# Edits to a minibinder against Protein yippee-like 3

The surface of Protein yippee-like 3 covered by the binder consisted mainly of a loop bearing a phenylalanine and a glutamine, and a charged strand leading into a leucine-rich loop. The binder was a 94-residue minibinder that met this surface with two helices and the long loop between them.

Target sequence: MVKQTKAKTFQAYLDSCHRRYSCVHCRAHLANHDDLISKSFQGSQGRAYLFNSVVNVGCGPAEERLLLTGLHAVADIYCENCHTTLGWKYEQAFELSQKYKEGKFIIELSHMIKDNGWD

Starting binder sequence: GRRRRLTRRERRLLLRVAALLLAVRARGEPPPKVDFILLETRREPGESREEVLAMIRLVVRGIERMVRVFRRGLAKPAEEVRREFEEVIERVAQ

All structures and binding effects described here were computed by a model, and none was measured. Each candidate was made from, and compared with, the best design up to that point, called the parent.

## Val60Arg

Val60Arg, in the binder's second helix, improved predicted binding. Valine had only grazed target Leu68, whereas arginine formed a hydrogen bond to that residue's backbone. A long side chain ending in hydrogen-bond donors probably suited a backbone carbonyl at this distance. The candidate became the parent.

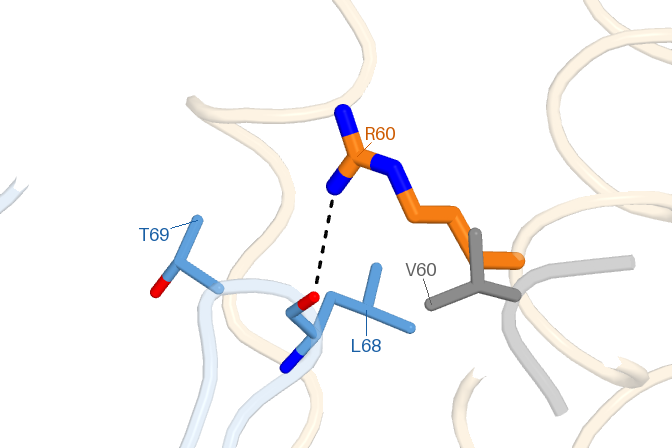
Val60Arg beside target Leu68 and Thr69, with the old side chain in gray, the new one in orange and target residues in blue. Only one of the repeated predictions is pictured each time, with dashes for its possible hydrogen bonds; a bond that most other predictions lack is treated as absent in the text.

## Arg27His and Thr41Arg

With Arg27His in the first helix and Thr41Arg in the loop, predicted binding was much weaker. In the parent, Arg27 had hydrogen-bonded to target Gln42, and Thr41 had paired backbone to backbone with target Leu66. The candidate could not be placed reliably on the target, so neither edit could be singled out.

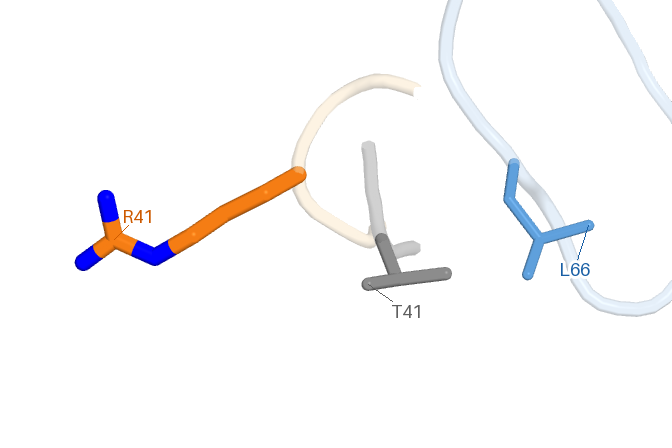
Thr41Arg beside target Leu66.

## Ile37Tyr

The loop edit Ile37Tyr came out far behind in the prediction. Isoleucine had rested against target Leu68, a natural pairing of aliphatic side chains. No dependable complex emerged for tyrosine, whose larger, hydroxyl-bearing ring may have fitted this space poorly.

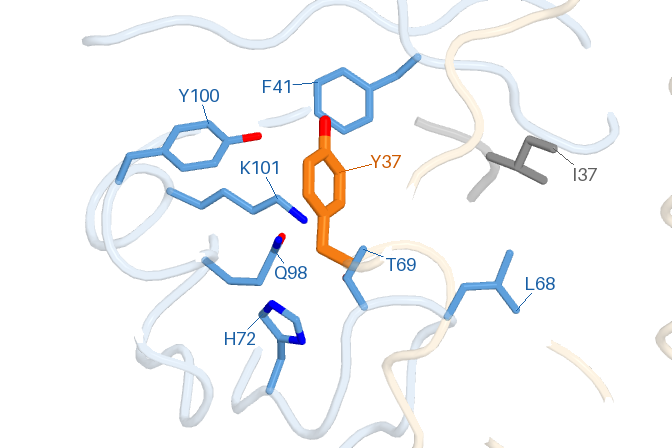
Ile37Tyr laid onto the parent's pose, among target residues including Phe41, Leu68, Thr69 and Tyr100.

## Arg43Met and Arg60Glu

The predicted effect of Arg43Met in the loop and Arg60Glu in the second helix was strongly negative. The arginines had supplied a salt bridge to target Glu64 and a hydrogen bond to the target's Leu68 backbone, respectively. The new arrangement was uncertain, but either loss could have mattered, since methionine cannot form a salt bridge and charged glutamate cannot donate to a carbonyl.

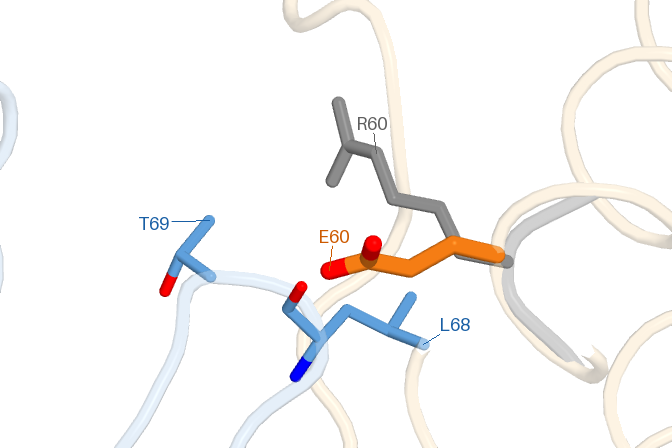
Arg60Glu laid onto the parent's pose, near target Leu68 and Thr69.

## Arg42Lys

Predicted binding was essentially unchanged by the loop edit Arg42Lys. Lysine kept the salt bridge to target Glu63 but no longer lay against the like-charged target Arg65, while binder Thr41 gained packing against target Leu66. Either positive side chain appeared adequate here, and the parent was retained.

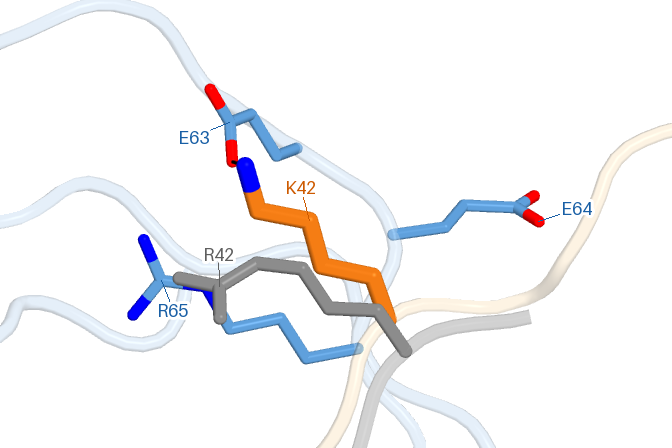
Arg42Lys with target Glu63, Glu64 and Arg65.

## Phe36Val and Ile56Tyr

Combining Phe36Val in the loop with Ile56Tyr in the second helix greatly reduced predicted binding. Valine preserved the packing against target Ser40 and Phe41 and the backbone hydrogen bond with target Gln42. Where isoleucine had only brushed the target, tyrosine lay against its Leu68, Thr69 and Gly70 and hydrogen-bonded to the Leu68 backbone. Although binder Arg42 lost its packing against target Arg65, the contacts did not explain so large a decline.

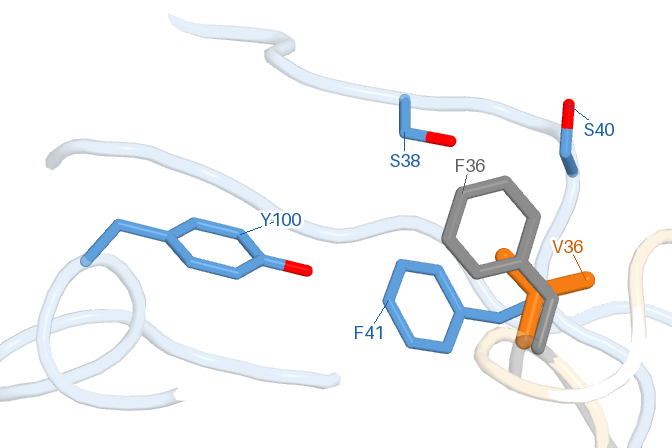
Phe36Val with target Ser38, Ser40, Phe41 and Tyr100.

## Leu39Tyr

Leu39Tyr, in the loop, made predicted binding much weaker. Tyrosine still leaned on target Leu68, but the backbone hydrogen bond between the two positions disappeared, as did the contact of binder Pro32 with target Gln42. The bulky ring may have altered how the loop was seated.

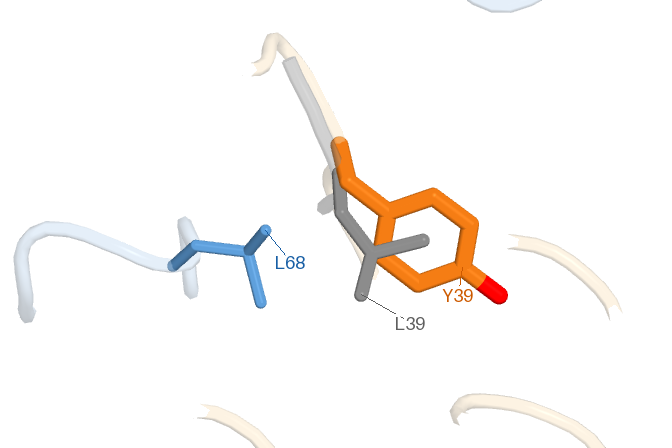
Leu39Tyr beside target Leu68.

## Arg42Glu and Arg49Glu

The candidate carrying Arg42Glu in the loop and Arg49Glu in the second helix fell far behind in the prediction. The arginines had formed salt bridges with target Glu63 and Glu64, respectively. The binder now sat differently: its Glu42 hydrogen-bonded to target Ser38 and Tyr100, and its Glu49 paired with target Arg47. Repulsion from the strand's glutamates plausibly disfavored the original placement.

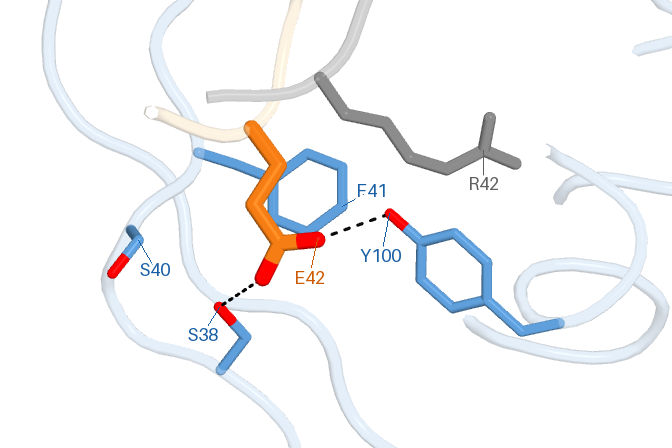
Arg42Glu with target Ser38, Ser40, Phe41 and Tyr100, the parent binder laid onto the candidate's pose.

## Asp35Gly and Arg60Tyr

Asp35Gly in the loop and Arg60Tyr in the second helix had a negative predicted effect. Glycine kept little of aspartate's contact with target Thr69, and tyrosine touched target Leu68 without arginine's hydrogen bond. Binder Pro32 also lost its contact with target Gln42. The missing bond, a more flexible loop, or both could have been responsible.

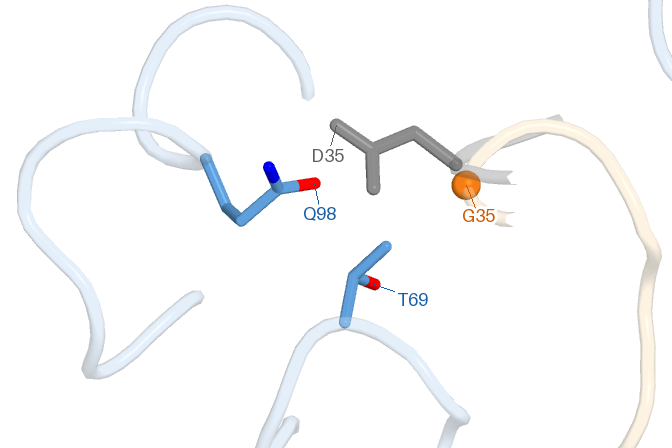
Asp35Gly near target Thr69 and Gln98.

## Glu29Arg and Arg42His

Predicted binding was sharply reduced by the loop edits Glu29Arg and Arg42His. Binder Glu29 had hydrogen-bonded to target Gln42 and paired with target Arg47, while binder Arg42 had paired with target Glu63. The model gave no trustworthy placement, but reversing one charge and largely removing the other probably spoiled this electrostatic match.

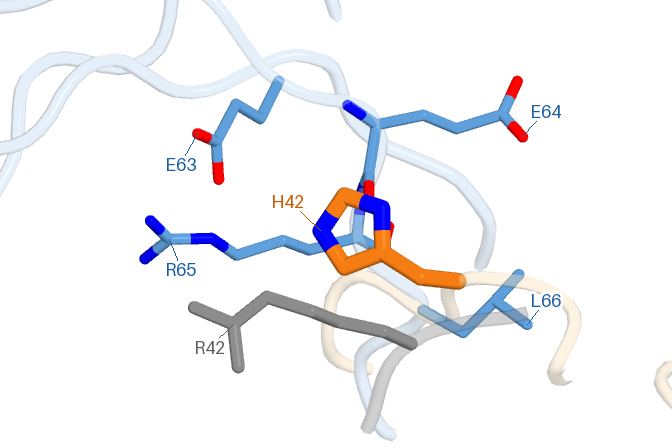
Arg42His laid onto the parent's pose, alongside target Glu63 to Leu66.

## Leu20Met and Arg42Pro

Leu20Met in the first helix, together with Arg42Pro in the loop, came out behind in the prediction. Methionine covered target Gln42 and Gly43 as leucine had, but proline gave up the salt bridge to target Glu63 and scarcely reached the strand. Binder Arg27 and Glu29 also lost their hydrogen bonds to target Gln42, so the cost may have arisen at either site.

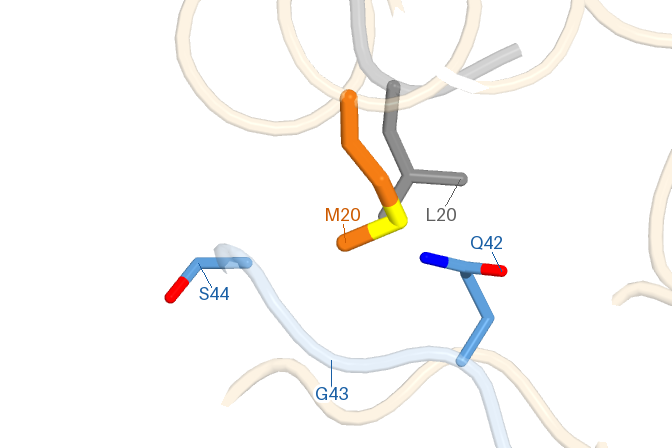
Leu20Met with target Gln42, Gly43 and Ser44.

## Ile37Trp and Leu39Ile

For the loop edits Ile37Trp and Leu39Ile, predicted binding was far weaker. Both original residues had pressed against target Leu68, and the new contacts could not be assigned with confidence. Poor tolerance of a large ring at binder position 37 would agree with Ile37Tyr, although Leu39Ile may also have contributed.

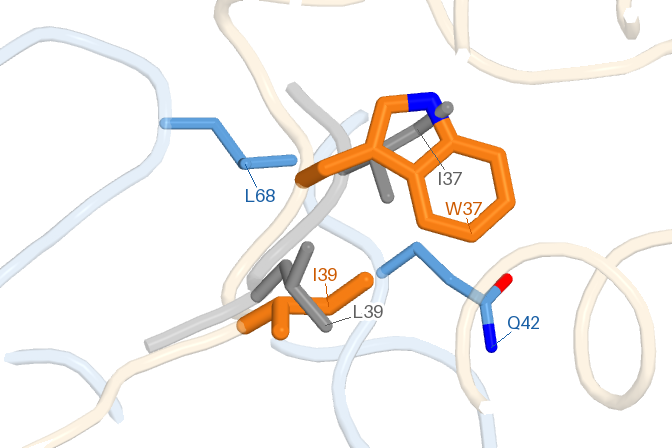
Leu39Ile and Ile37Trp with target Gln42 and Leu68.

## Thr41Ile and Ile56Met

Thr41Ile in the loop and Ile56Met in the second helix came out ahead in the prediction. Binder position 41 kept its backbone hydrogen bond with target Leu66, and methionine packed against that leucine, whereas Ile56 had only skimmed target Leu67 and Leu68. Binder Glu40 gained packing against target Arg65 as binder Arg42 lost it, and binder Val52 eased away from target Leu66.

Methionine's flexible, nonpolar chain may have reached the leucines more readily, though its contribution was not isolated. Both edits were carried forward.

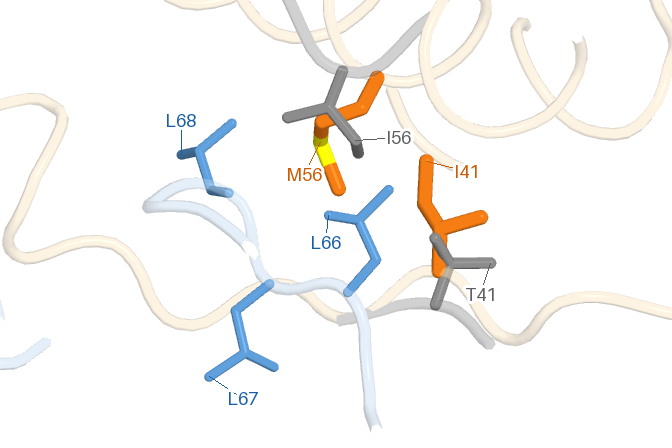
Ile56Met and Thr41Ile with target Leu66, Leu67 and Leu68.

## Ile37Ser and Met56His

Introducing Ile37Ser in the loop and Met56His in the second helix had a strongly negative predicted effect. The replaced side chains had lain against target Leu68 and Leu66, respectively. No reliable complex was obtained, but the more polar replacements were presumably poor partners for these leucines.

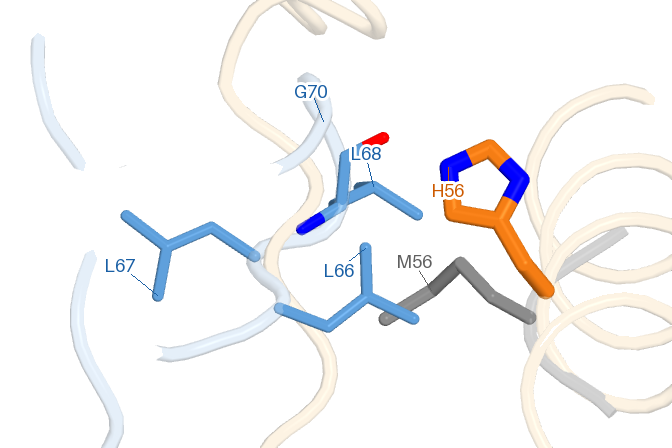
Met56His laid onto the parent's pose, near target Leu66, Leu67, Leu68 and Gly70.

## Leu20His and Glu40Asp

Leu20His in the first helix and Glu40Asp in the loop left predicted binding much reduced. Histidine hydrogen-bonded to target Gln42 but no longer covered target Gly43, and binder Val24, Arg27 and Glu29 lost their interactions with that glutamine. The shorter aspartate still touched target Arg65, but lacked glutamate's salt bridge to it and packing against target Leu67. The new hydrogen bond apparently did not offset these losses.

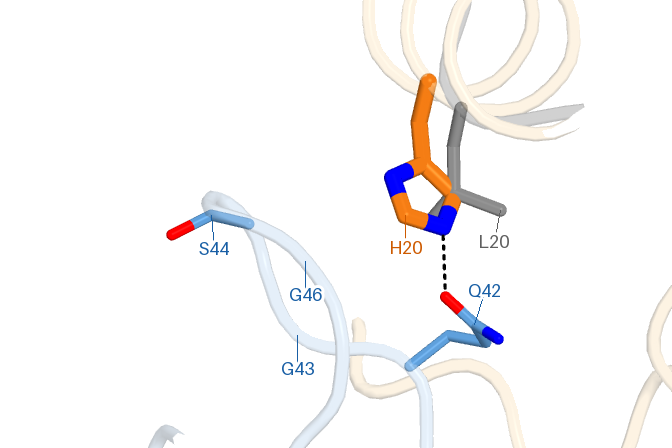
Leu20His with target Gln42, Gly43, Ser44 and Gly46.

## Arg27His and Arg60Val

The helix edits Arg27His and Arg60Val put the candidate far behind in the prediction. Histidine made no consistent target contact in place of arginine's hydrogen bond to target Gln42, and valine lost the bond to the target's Leu68 backbone. Binder Glu29 also lost its bond to target Gln42, and binder Leu20 its contact with target Gly43. Since Arg60Val undid an earlier gain, it probably explained part of the decline.

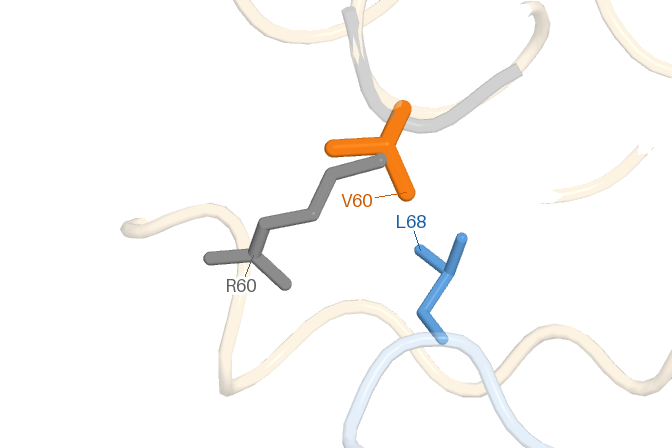
Arg60Val beside target Leu68.

## Glu40Ile and Val52Ala

With Glu40Ile in the loop and Val52Ala in the second helix, predicted binding was stronger. Isoleucine gave up the salt bridge to target Arg65, but kept the packing against target Arg65 and Leu67 and added target Trp88. Alanine settled against target Leu66, which valine had hardly reached. Binder Ile41 and Arg42 gained packing against target Leu66 and Arg65, respectively, and binder Arg43 regained its salt bridge to target Glu64, although binder Leu39 lost its backbone bond with target Leu68.

A nonpolar loop residue and a smaller helix residue may together have allowed a closer fit along the strand. This candidate became the parent.

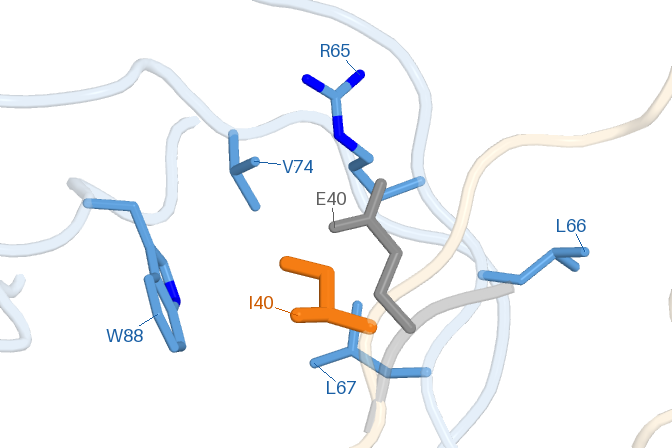
Glu40Ile with target Arg65, Leu66, Leu67, Val74 and Trp88.

## Leu39Tyr and Arg42Gln

The loop edits Leu39Tyr and Arg42Gln greatly weakened predicted binding. Glutamine lost the salt bridge to target Glu63 and found no stable partner, while binder Leu20, Pro32 and Ala52 each lost packing. Tyrosine stayed against target Leu68 and restored the backbone hydrogen bond, suggesting that this bond alone did not account for the earlier Leu39Tyr result.

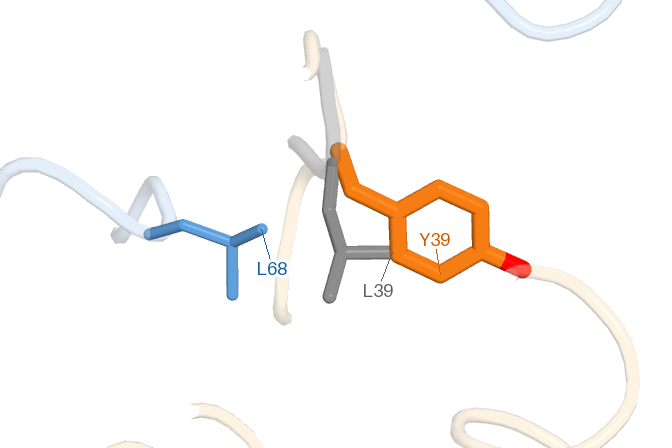
Leu39Tyr with target Leu68.

## Phe36Leu

Phe36Leu, in the loop, left predicted binding about the same. Leucine reproduced the packing against target Ser40 and Phe41 and the backbone hydrogen bond with target Gln42, so an aromatic ring seemed unnecessary here. The parent was retained.

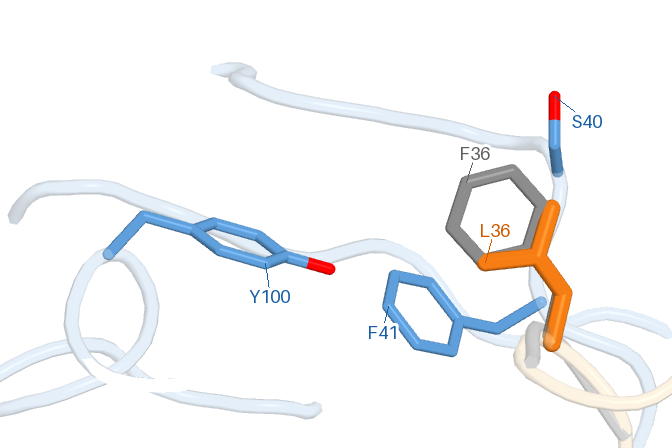
Phe36Leu with target Ser40, Phe41 and Tyr100.

## The resulting design and its interface

The best design overall was the Glu40Ile and Val52Ala candidate, which also carried Val60Arg, Thr41Ile and Ile56Met. Its predicted binding was far stronger than that of the starting design, and its interface was modelled with confidence.

Final binder sequence: GRRRRLTRRERRLLLRVAALLLAVRARGEPPPKVDFILLIIRREPGESREEALAMMRLVRRGIERMVRVFRRGLAKPAEEVRREFEEVIERVAQ

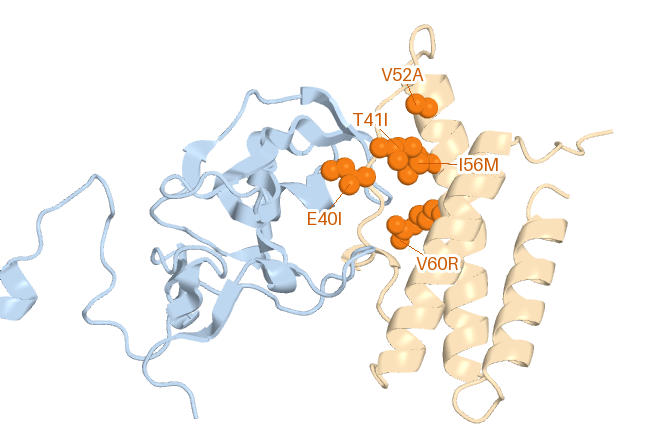
The whole final complex, with the target in pale blue, the binder in pale orange and side chains that differ from the start as orange spheres.

The predictions favored a binder loop held by backbone hydrogen bonds, from positions 36 and 38 to target Gln42 and from position 41 to target Leu66, and lined with nonpolar side chains. Binder Ile37 and Leu39 met target Leu68, binder Leu38 and Ile40 reached target Trp88, and position 36 accepted phenylalanine or leucine. In the second helix, a small Ala52 and a flexible Met56 covered the target's leucines, although the gains involving positions 40, 41, 52 and 56 all came from paired edits.

Around this core, the predictions favored arginine at binder position 60, bonding to the target's Leu68 backbone, and positive charges at positions 42, 43 and 49 opposite target Glu63 and Glu64, with lysine serving as well as arginine at 42. Binder Leu20, Arg27 and Glu29 supplied packing and hydrogen bonds around target Gln42. The clearest edits to avoid were tyrosines at binder positions 37 and 39. Paired edits also argued, less directly, against removing or reversing those positive charges, placing polar side chains at 37 or 56, and disturbing the residues around target Gln42.